Client: A lysine sits on a loop between two strands of my target, a putative transcriptional regulator from Rhizobiaceae. What does the surface around it want from a nanobody?

The target is: MASPDKPEADEWKARVLHAFAHPNRLKILLMLHQGKQSVGMLARELGVSETTVLKHLVVLRTSNIIVMRREGKAVFYEMAAPEWGAFLTLALDIPMRSDSGR

The starting nanobody is: QVQLQESGGGLVQAGGSLRLSCAASGRISDFYGVGWFRQAPGKEREFVAAVEIDDGSTYYADSVKGRFTISRDNAKNTVFLQMNSLKPEDTAVYYCAGTDYSKDFGRPEFYIYWGKGTQVTVSS

Consultant: Every structure and binding outcome here is a computational prediction, not an observation. All changes are in the binder, and numbering runs sequentially along each chain, with no antibody scheme.

Client: Do aspartate 30 to tyrosine, aspartate 54 to glutamate and aspartate 100 to alanine push affinity up or down?

Consultant: Down, by prediction. The changes fall in CDR1, CDR2 and CDR3 respectively, but neither this mutant nor the starting design has a reliable placement on the target, so contacts can't explain it. The start remains the baseline.

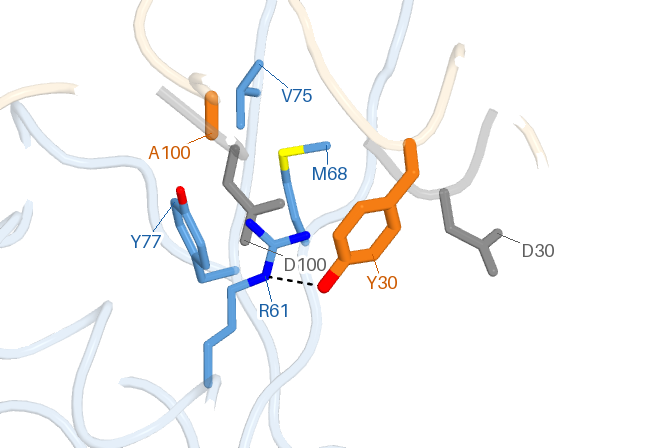
Aspartate 100 to alanine and aspartate 30 to tyrosine near target Arg61 and Tyr77, with old side chains gray, new ones orange and target residues blue. Dashes in these pictures mark polar contacts in a single prediction; the text follows the consensus of the predictions, so the two can differ.

Client: Is the mutant with serine 29 to threonine, aspartate 30 to serine and isoleucine 53 to leucine an improvement on the baseline?

Consultant: No, it is predicted to be roughly equal. Removing a CDR1 charge alongside conservative CDR1 and CDR2 swaps leaves the pose uncertain, and nothing is kept.

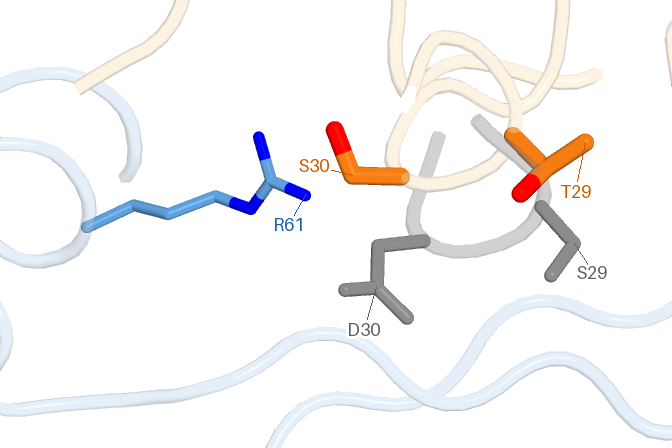
Aspartate 30 to serine and serine 29 to threonine near target Arg61.

Client: Can I order glutamate 52 to aspartate with tyrosine 101 to histidine without losing binding?

Consultant: No, binding is expected to drop. A CDR2 acid shortens and a CDR3 ring shrinks, but without a trustworthy pose the cause is unclear. The baseline stands.

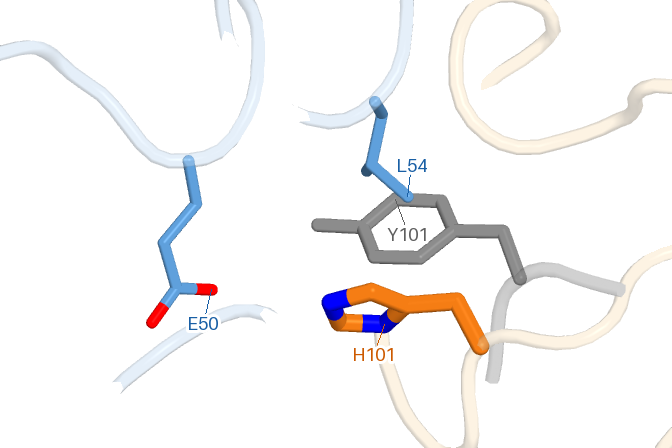
Tyrosine 101 to histidine near target Glu50 and Leu54.

Client: Summarise the consequence of aspartate 30 to tyrosine, aspartate 54 to glutamate and isoleucine 112 to leucine.

Consultant: Enhanced predicted binding, and a new baseline with a well-defined pose. Tyr30 lies against target Arg61, with a backbone hydrogen bond, while Glu54 rests on target Arg70. In CDR3, Leu112 covers Leu54, Lys55 and Val58 on a target helix. Leucine may fit that largely greasy patch better than isoleucine, which branches nearer the backbone. The first mutant shares the other changes but also alters position 100, so leucine's effect isn't isolated.

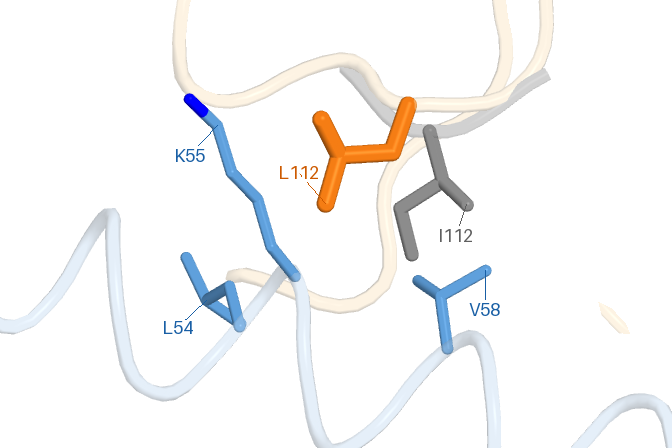
Isoleucine 112 to leucine by target Leu54, Lys55 and Val58, with the old binder laid onto the new pose.

Client: How do aspartate 100 to asparagine, tyrosine 101 to asparagine, serine 102 to arginine and glutamate 109 to glycine alter the interaction?

Consultant: It is greatly diminished in the model, and the pose becomes uncertain. In the baseline's CDR3, Asp100 forms a salt bridge with target Arg61, and Tyr101 hydrogen-bonds to target Glu50 while covering Leu54. Ser102 grazes target Lys73 and Val75, and Glu109 grazes target Thr51. Losing the ring or placing arginine near a lysine could each hurt.

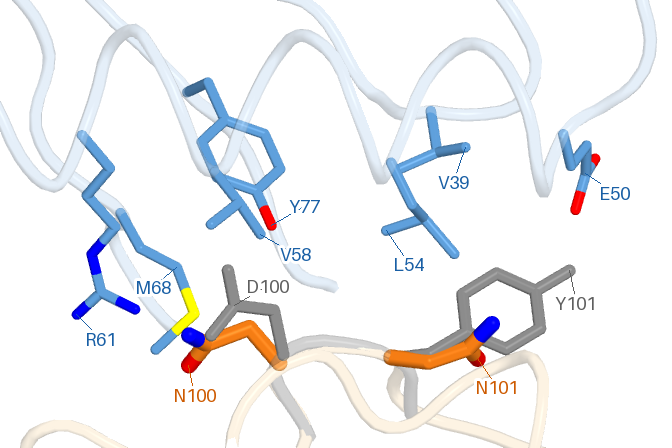
Aspartate 100 and tyrosine 101 each to asparagine, laid onto the earlier pose near target Glu50, Leu54, Arg61 and Tyr77.

Client: Assess whether glutamate 109 to isoleucine with phenylalanine 110 to tryptophan damages binding.

Consultant: It does; predicted binding suffers. In CDR3, Ile109 sits more fully against target Thr51, and Trp110 extends phenylalanine's contact with target Leu54 to Glu50 and Thr51. The added contact doesn't explain the loss, though covering polar groups with greasy bulk may carry a cost.

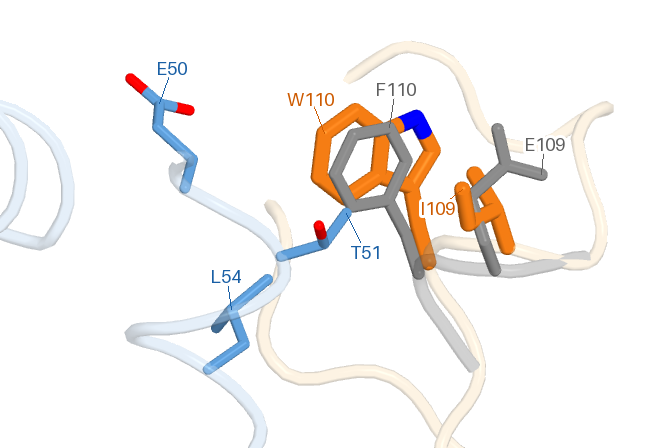
Phenylalanine 110 to tryptophan and glutamate 109 to isoleucine by target Glu50, Thr51 and Leu54.

Client: Which way do glutamate 54 to isoleucine and serine 102 to arginine move affinity?

Consultant: Sharply down, the model says, with no dependable pose. An acid beside target Arg70 disappears and a positive charge arrives near target Lys73. Both plausibly clash with this basic patch.

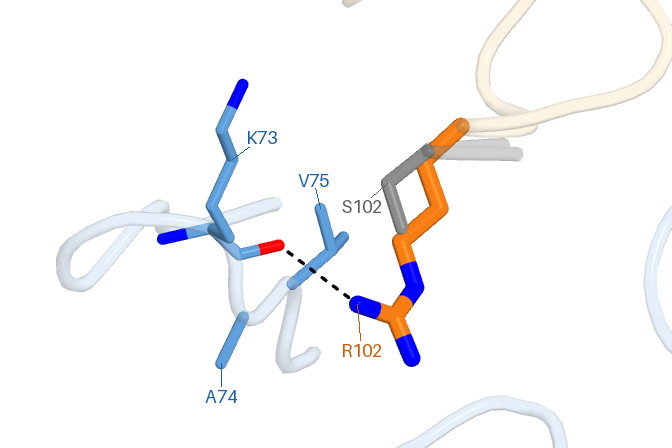
Serine 102 to arginine near target Lys73, Ala74 and Val75.

Client: Would glutamate 52 to aspartate with serine 57 to aspartate improve on the baseline?

Consultant: Yes, a predicted improvement, and both CDR2 changes are kept. Asp52 retains glutamate's salt bridges to target Arg70 and Lys73. Asp57 bridges to that lysine, which serine only brushes, and binder Tyr32 now leans on it too. The added charge pairing is a likely reason, though the changes come together.

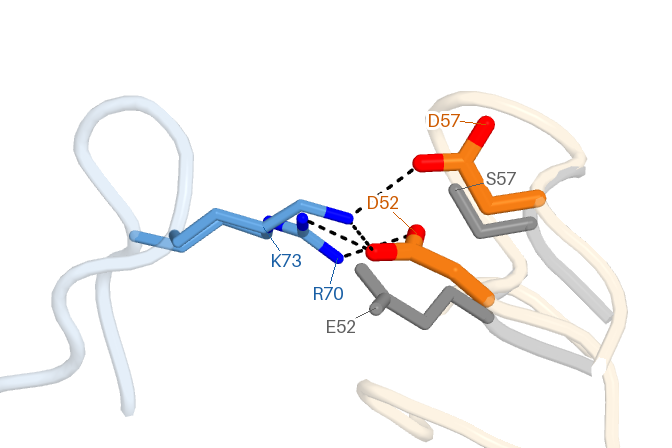
Glutamate 52 and serine 57 each to aspartate, beside target Arg70 and Lys73.

Client: Is it safe to order tyrosine 32 to tryptophan with aspartate 57 to leucine?

Consultant: No, predicted binding drops steeply and the placement becomes unreliable. Tyr32 in CDR1 nestles among target Arg70, Lys73 and Val75, hydrogen-bonding to the arginine and the lysine's backbone. Tryptophan may be too large there, and leucine cannot replace Asp57's salt bridge.

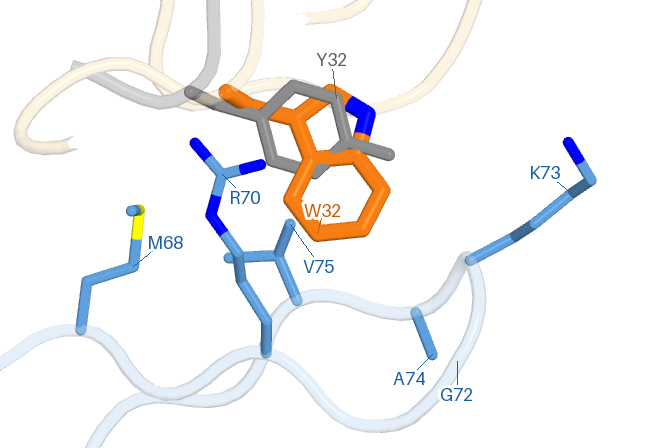
Tyrosine 32 to tryptophan among target Met68, Arg70, Lys73 and Val75.

Client: Sum up the effect of aspartate 100 to alanine with glutamate 109 to aspartate.

Consultant: Enhanced binding, as computed, so this becomes the baseline. Ala100 gives up the salt bridge to target Arg61 and the packing against target Tyr77, but has a backbone hydrogen bond to that tyrosine. Asp109 hydrogen-bonds to target Thr51, where glutamate simply rests. Binder Tyr32 gains contact with target Met68 and binder Phe110 with target Glu50, while binder Gln1 leaves target Thr62. Alanine 100 also appears in the first mutant, so its value may depend on its companions.

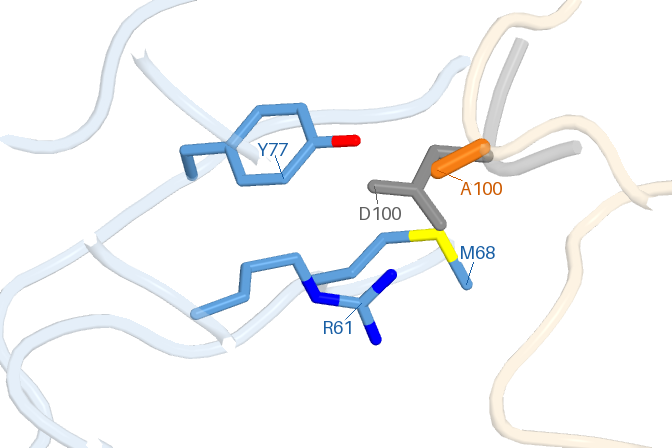
Aspartate 100 to alanine near target Arg61, Met68 and Tyr77.

Client: State how tyrosine 30 to aspartate, aspartate 52 to tyrosine, tyrosine 101 to arginine and lysine 103 to glycine alter the interaction.

Consultant: The modelled interaction is severely diminished, with no settled pose. The changes remove rings lying on target Arg61 and Leu54, the acid bridging target Arg70 and Lys73, and the CDR3 lysine paired with target Glu50. Any of these could contribute.

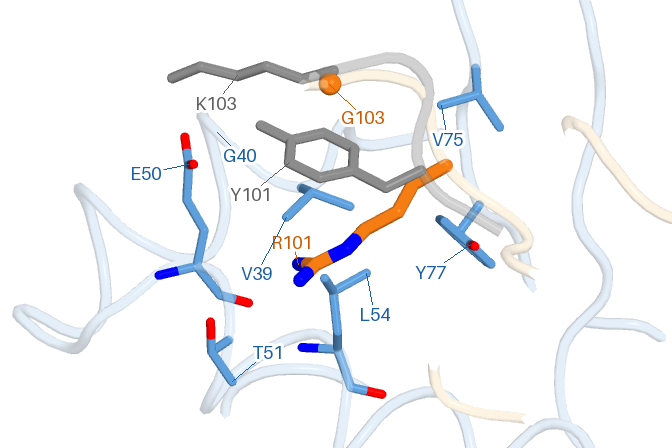
Tyrosine 101 to arginine and lysine 103 to glycine, laid onto the earlier pose near target Val39, Glu50 and Leu54.

Client: Do tyrosine 32 to phenylalanine, aspartate 57 to glutamate, tyrosine 101 to phenylalanine and serine 102 to arginine damage binding?

Consultant: They do; predicted binding suffers badly and the pose is unresolved. Phenylalanine lacks the hydroxyl that probably bonds Tyr32 to the target's basic patch and Tyr101 to target Glu50. The acid facing target Lys73 also lengthens, and arginine replaces a small serine against target Val75, so I can't blame the hydroxyls alone.

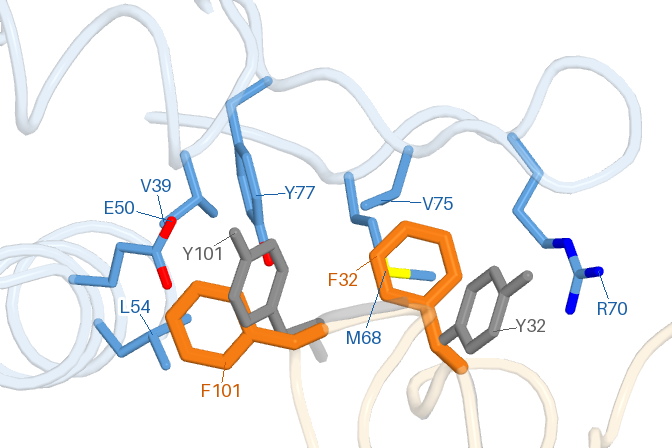
Tyrosines 101 and 32 each to phenylalanine, laid onto the earlier pose near target Glu50, Leu54, Arg70 and Val75.

Client: I'd welcome your opinion on glycine 33 to alanine, phenylalanine 105 to leucine, glycine 106 to serine and arginine 107 to lysine. Up or down?

Consultant: Up in predicted affinity, and all carry forward. None of the new residues, at 33 in CDR1 or in CDR3, touches the target steadily, and Arg107's glancing contact with target Thr51 goes. Elsewhere, binder Tyr32 gains a backbone hydrogen bond with target Arg70, Tyr59 bonds to target Lys73, and Ser102 bonds to that lysine's backbone, while Asp109 loses its bond to target Thr51. The benefit seems indirect; perhaps replacing flexible glycines steadies the loops.

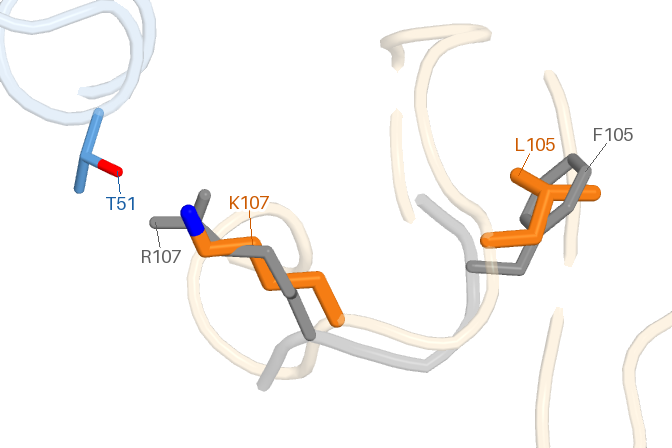
Arginine 107 to lysine and phenylalanine 105 to leucine, with target Thr51.

Client: Is tyrosine 30 to aspartate with leucine 112 to valine an improvement on that baseline?

Consultant: No, a predicted step backward. Asp30 keeps the backbone hydrogen bond with target Arg61 but loses the ring's packing. The shorter Val112 reaches target Leu54 and Val58 but not Lys55. Reduced coverage at either spot could be responsible.

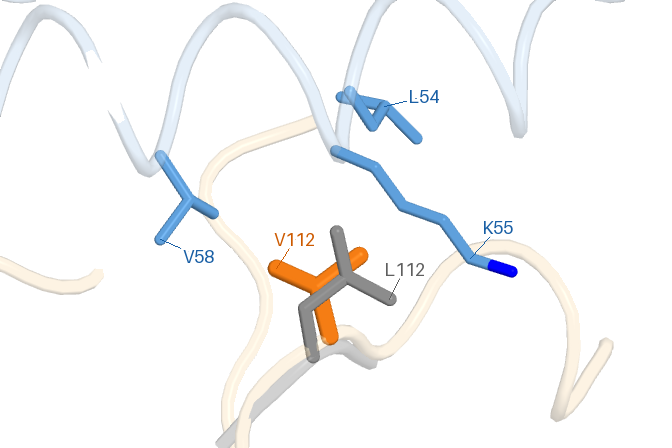
Leucine 112 to valine by target Leu54, Lys55 and Val58.

Client: Can I order tyrosine 101 to arginine, phenylalanine 110 to tyrosine and leucine 112 to valine without worry?

Consultant: No, binding is expected to fall a long way. Arg101 forms a salt bridge with target Glu50, but binder Lys103 loses its own, and Tyr101's contact with target Val39 goes. Arg101 and Tyr110 still meet target Leu54, while Val112 retains only target Val58. Binder Tyr32 also loses its backbone bond with target Arg70. The mutant apparently sacrifices packing merely to exchange one charge pair for another.

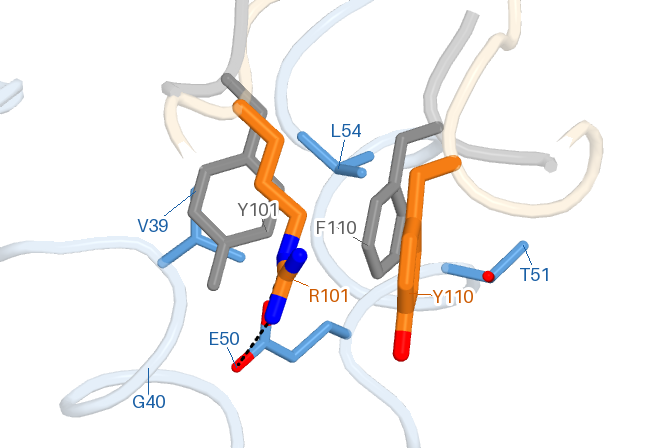
Tyrosine 101 to arginine and phenylalanine 110 to tyrosine near target Val39, Glu50 and Leu54.

Client: What is the consequence of aspartate 52 to tryptophan with phenylalanine 110 to histidine?

Consultant: Much reduced binding in the prediction, and no credible pose. Bulky, neutral tryptophan cannot form aspartate's salt bridges to target Arg70 and Lys73, and the more polar histidine is probably a poorer partner for target Leu54.

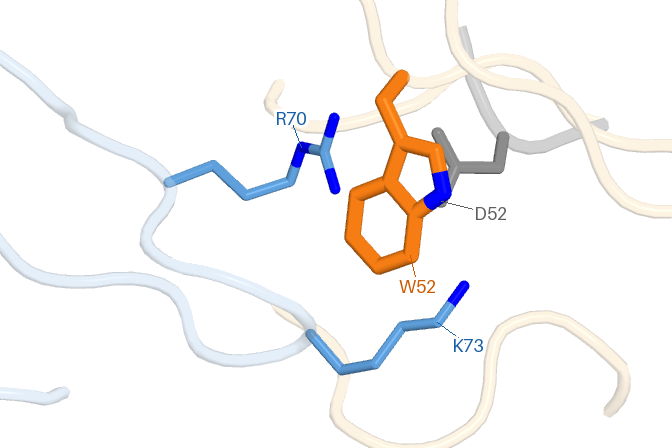
Aspartate 52 to tryptophan beside target Arg70 and Lys73.

Client: What happens to the interaction with tyrosine 30 to aspartate, glutamate 54 to serine and leucine 112 to isoleucine?

Consultant: It is predicted to be greatly diminished. Asp30 again keeps only the backbone bond with target Arg61, and Ser54 touches target Arg70 without the salt bridge that Glu54 now makes. Ile112 meets the same target residues as leucine, so the contacts point toward the other changes, without excluding a poorer fit.

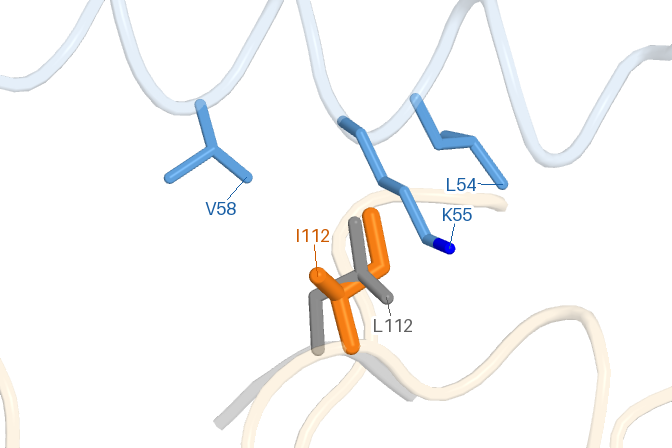
Leucine 112 to isoleucine by target Leu54, Lys55 and Val58.

Client: Does glutamate 54 to aspartate with phenylalanine 110 to leucine harm binding?

Consultant: It does; computed binding suffers. Asp54 still touches target Arg70 but loses the salt bridge, suggesting that reach matters as well as charge. Leu110 stays on target Leu54, while binder Tyr59 loses its hydrogen bond to target Lys73.

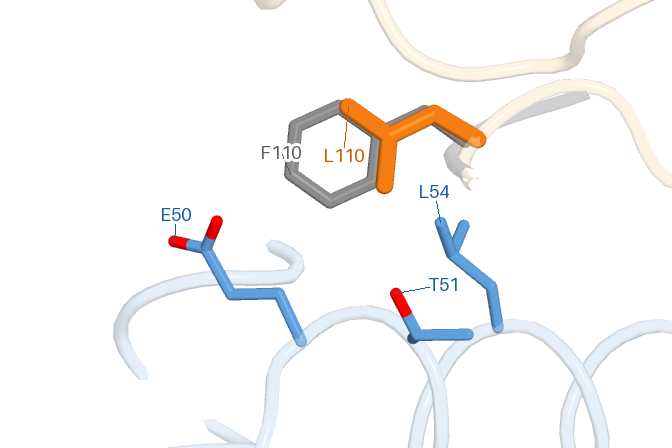
Phenylalanine 110 to leucine near target Glu50, Thr51 and Leu54.

Client: Do tyrosine 30 to histidine and tyrosine 32 to leucine send affinity up or down?

Consultant: Far down, by prediction. His30 preserves tyrosine's contacts with target Arg61. Leu32 still meets target Arg70 and Val75, but loses Met68, Lys73 and the backbone bond with Arg70, making position 32 the likelier cause.

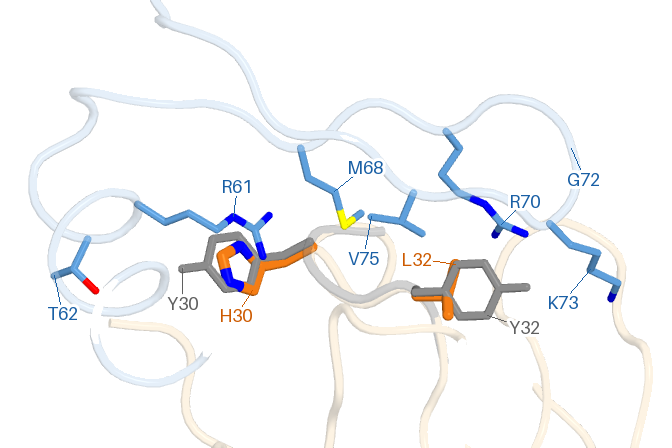
Tyrosine 32 to leucine and tyrosine 30 to histidine near target Arg61, Met68, Arg70, Lys73 and Val75.

Client: Which design comes out best overall?

Consultant: The baseline that has gained Tyr30, Ala33, Asp52, Glu54, Asp57, Ala100, Leu105, Ser106, Lys107, Asp109 and Leu112. It is predicted to bind far better than the start, with a confidently modelled interface.

Its sequence is: QVQLQESGGGLVQAGGSLRLSCAASGRISYFYAVGWFRQAPGKEREFVAAVDIEDGDTYYADSVKGRFTISRDNAKNTVFLQMNSLKPEDTAVYYCAGTAYSKDLSKPDFYLYWGKGTQVTVSS

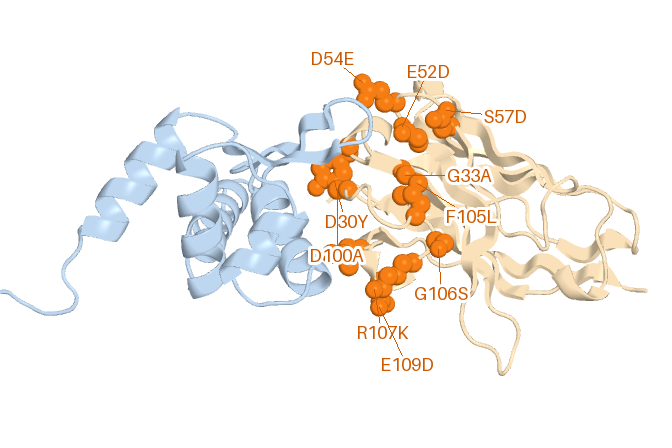
The final complex, with the target pale blue, the binder pale orange and side chains that differ from the start as orange spheres.

Client: So what does this target want from a binder?

Consultant: The predictions favor an acidic CDR2 facing target Arg70 and Lys73: aspartates at 52, 55 and 57, and the longer glutamate at 54. Binder Tyr32 fits against the same patch, Tyr59 and Ser102 add hydrogen bonds, and a ring at 30 covers target Arg61.

Along the target helix bearing Glu50, Leu54 and Val58, they favor aromatic and greasy CDR3 side chains, namely Tyr101, Phe110, Leu112 and Tyr113, with Lys103 pairing with the glutamate. A small alanine suffices at binder position 100.

They disfavor mutants with arginine at 101 or 102, bulky rings at 52, aspartate at 30, valine at 112, or replacements for Tyr32, Tyr101 or Phe110. Since every mutant combines changes, each of these preferences is an inference.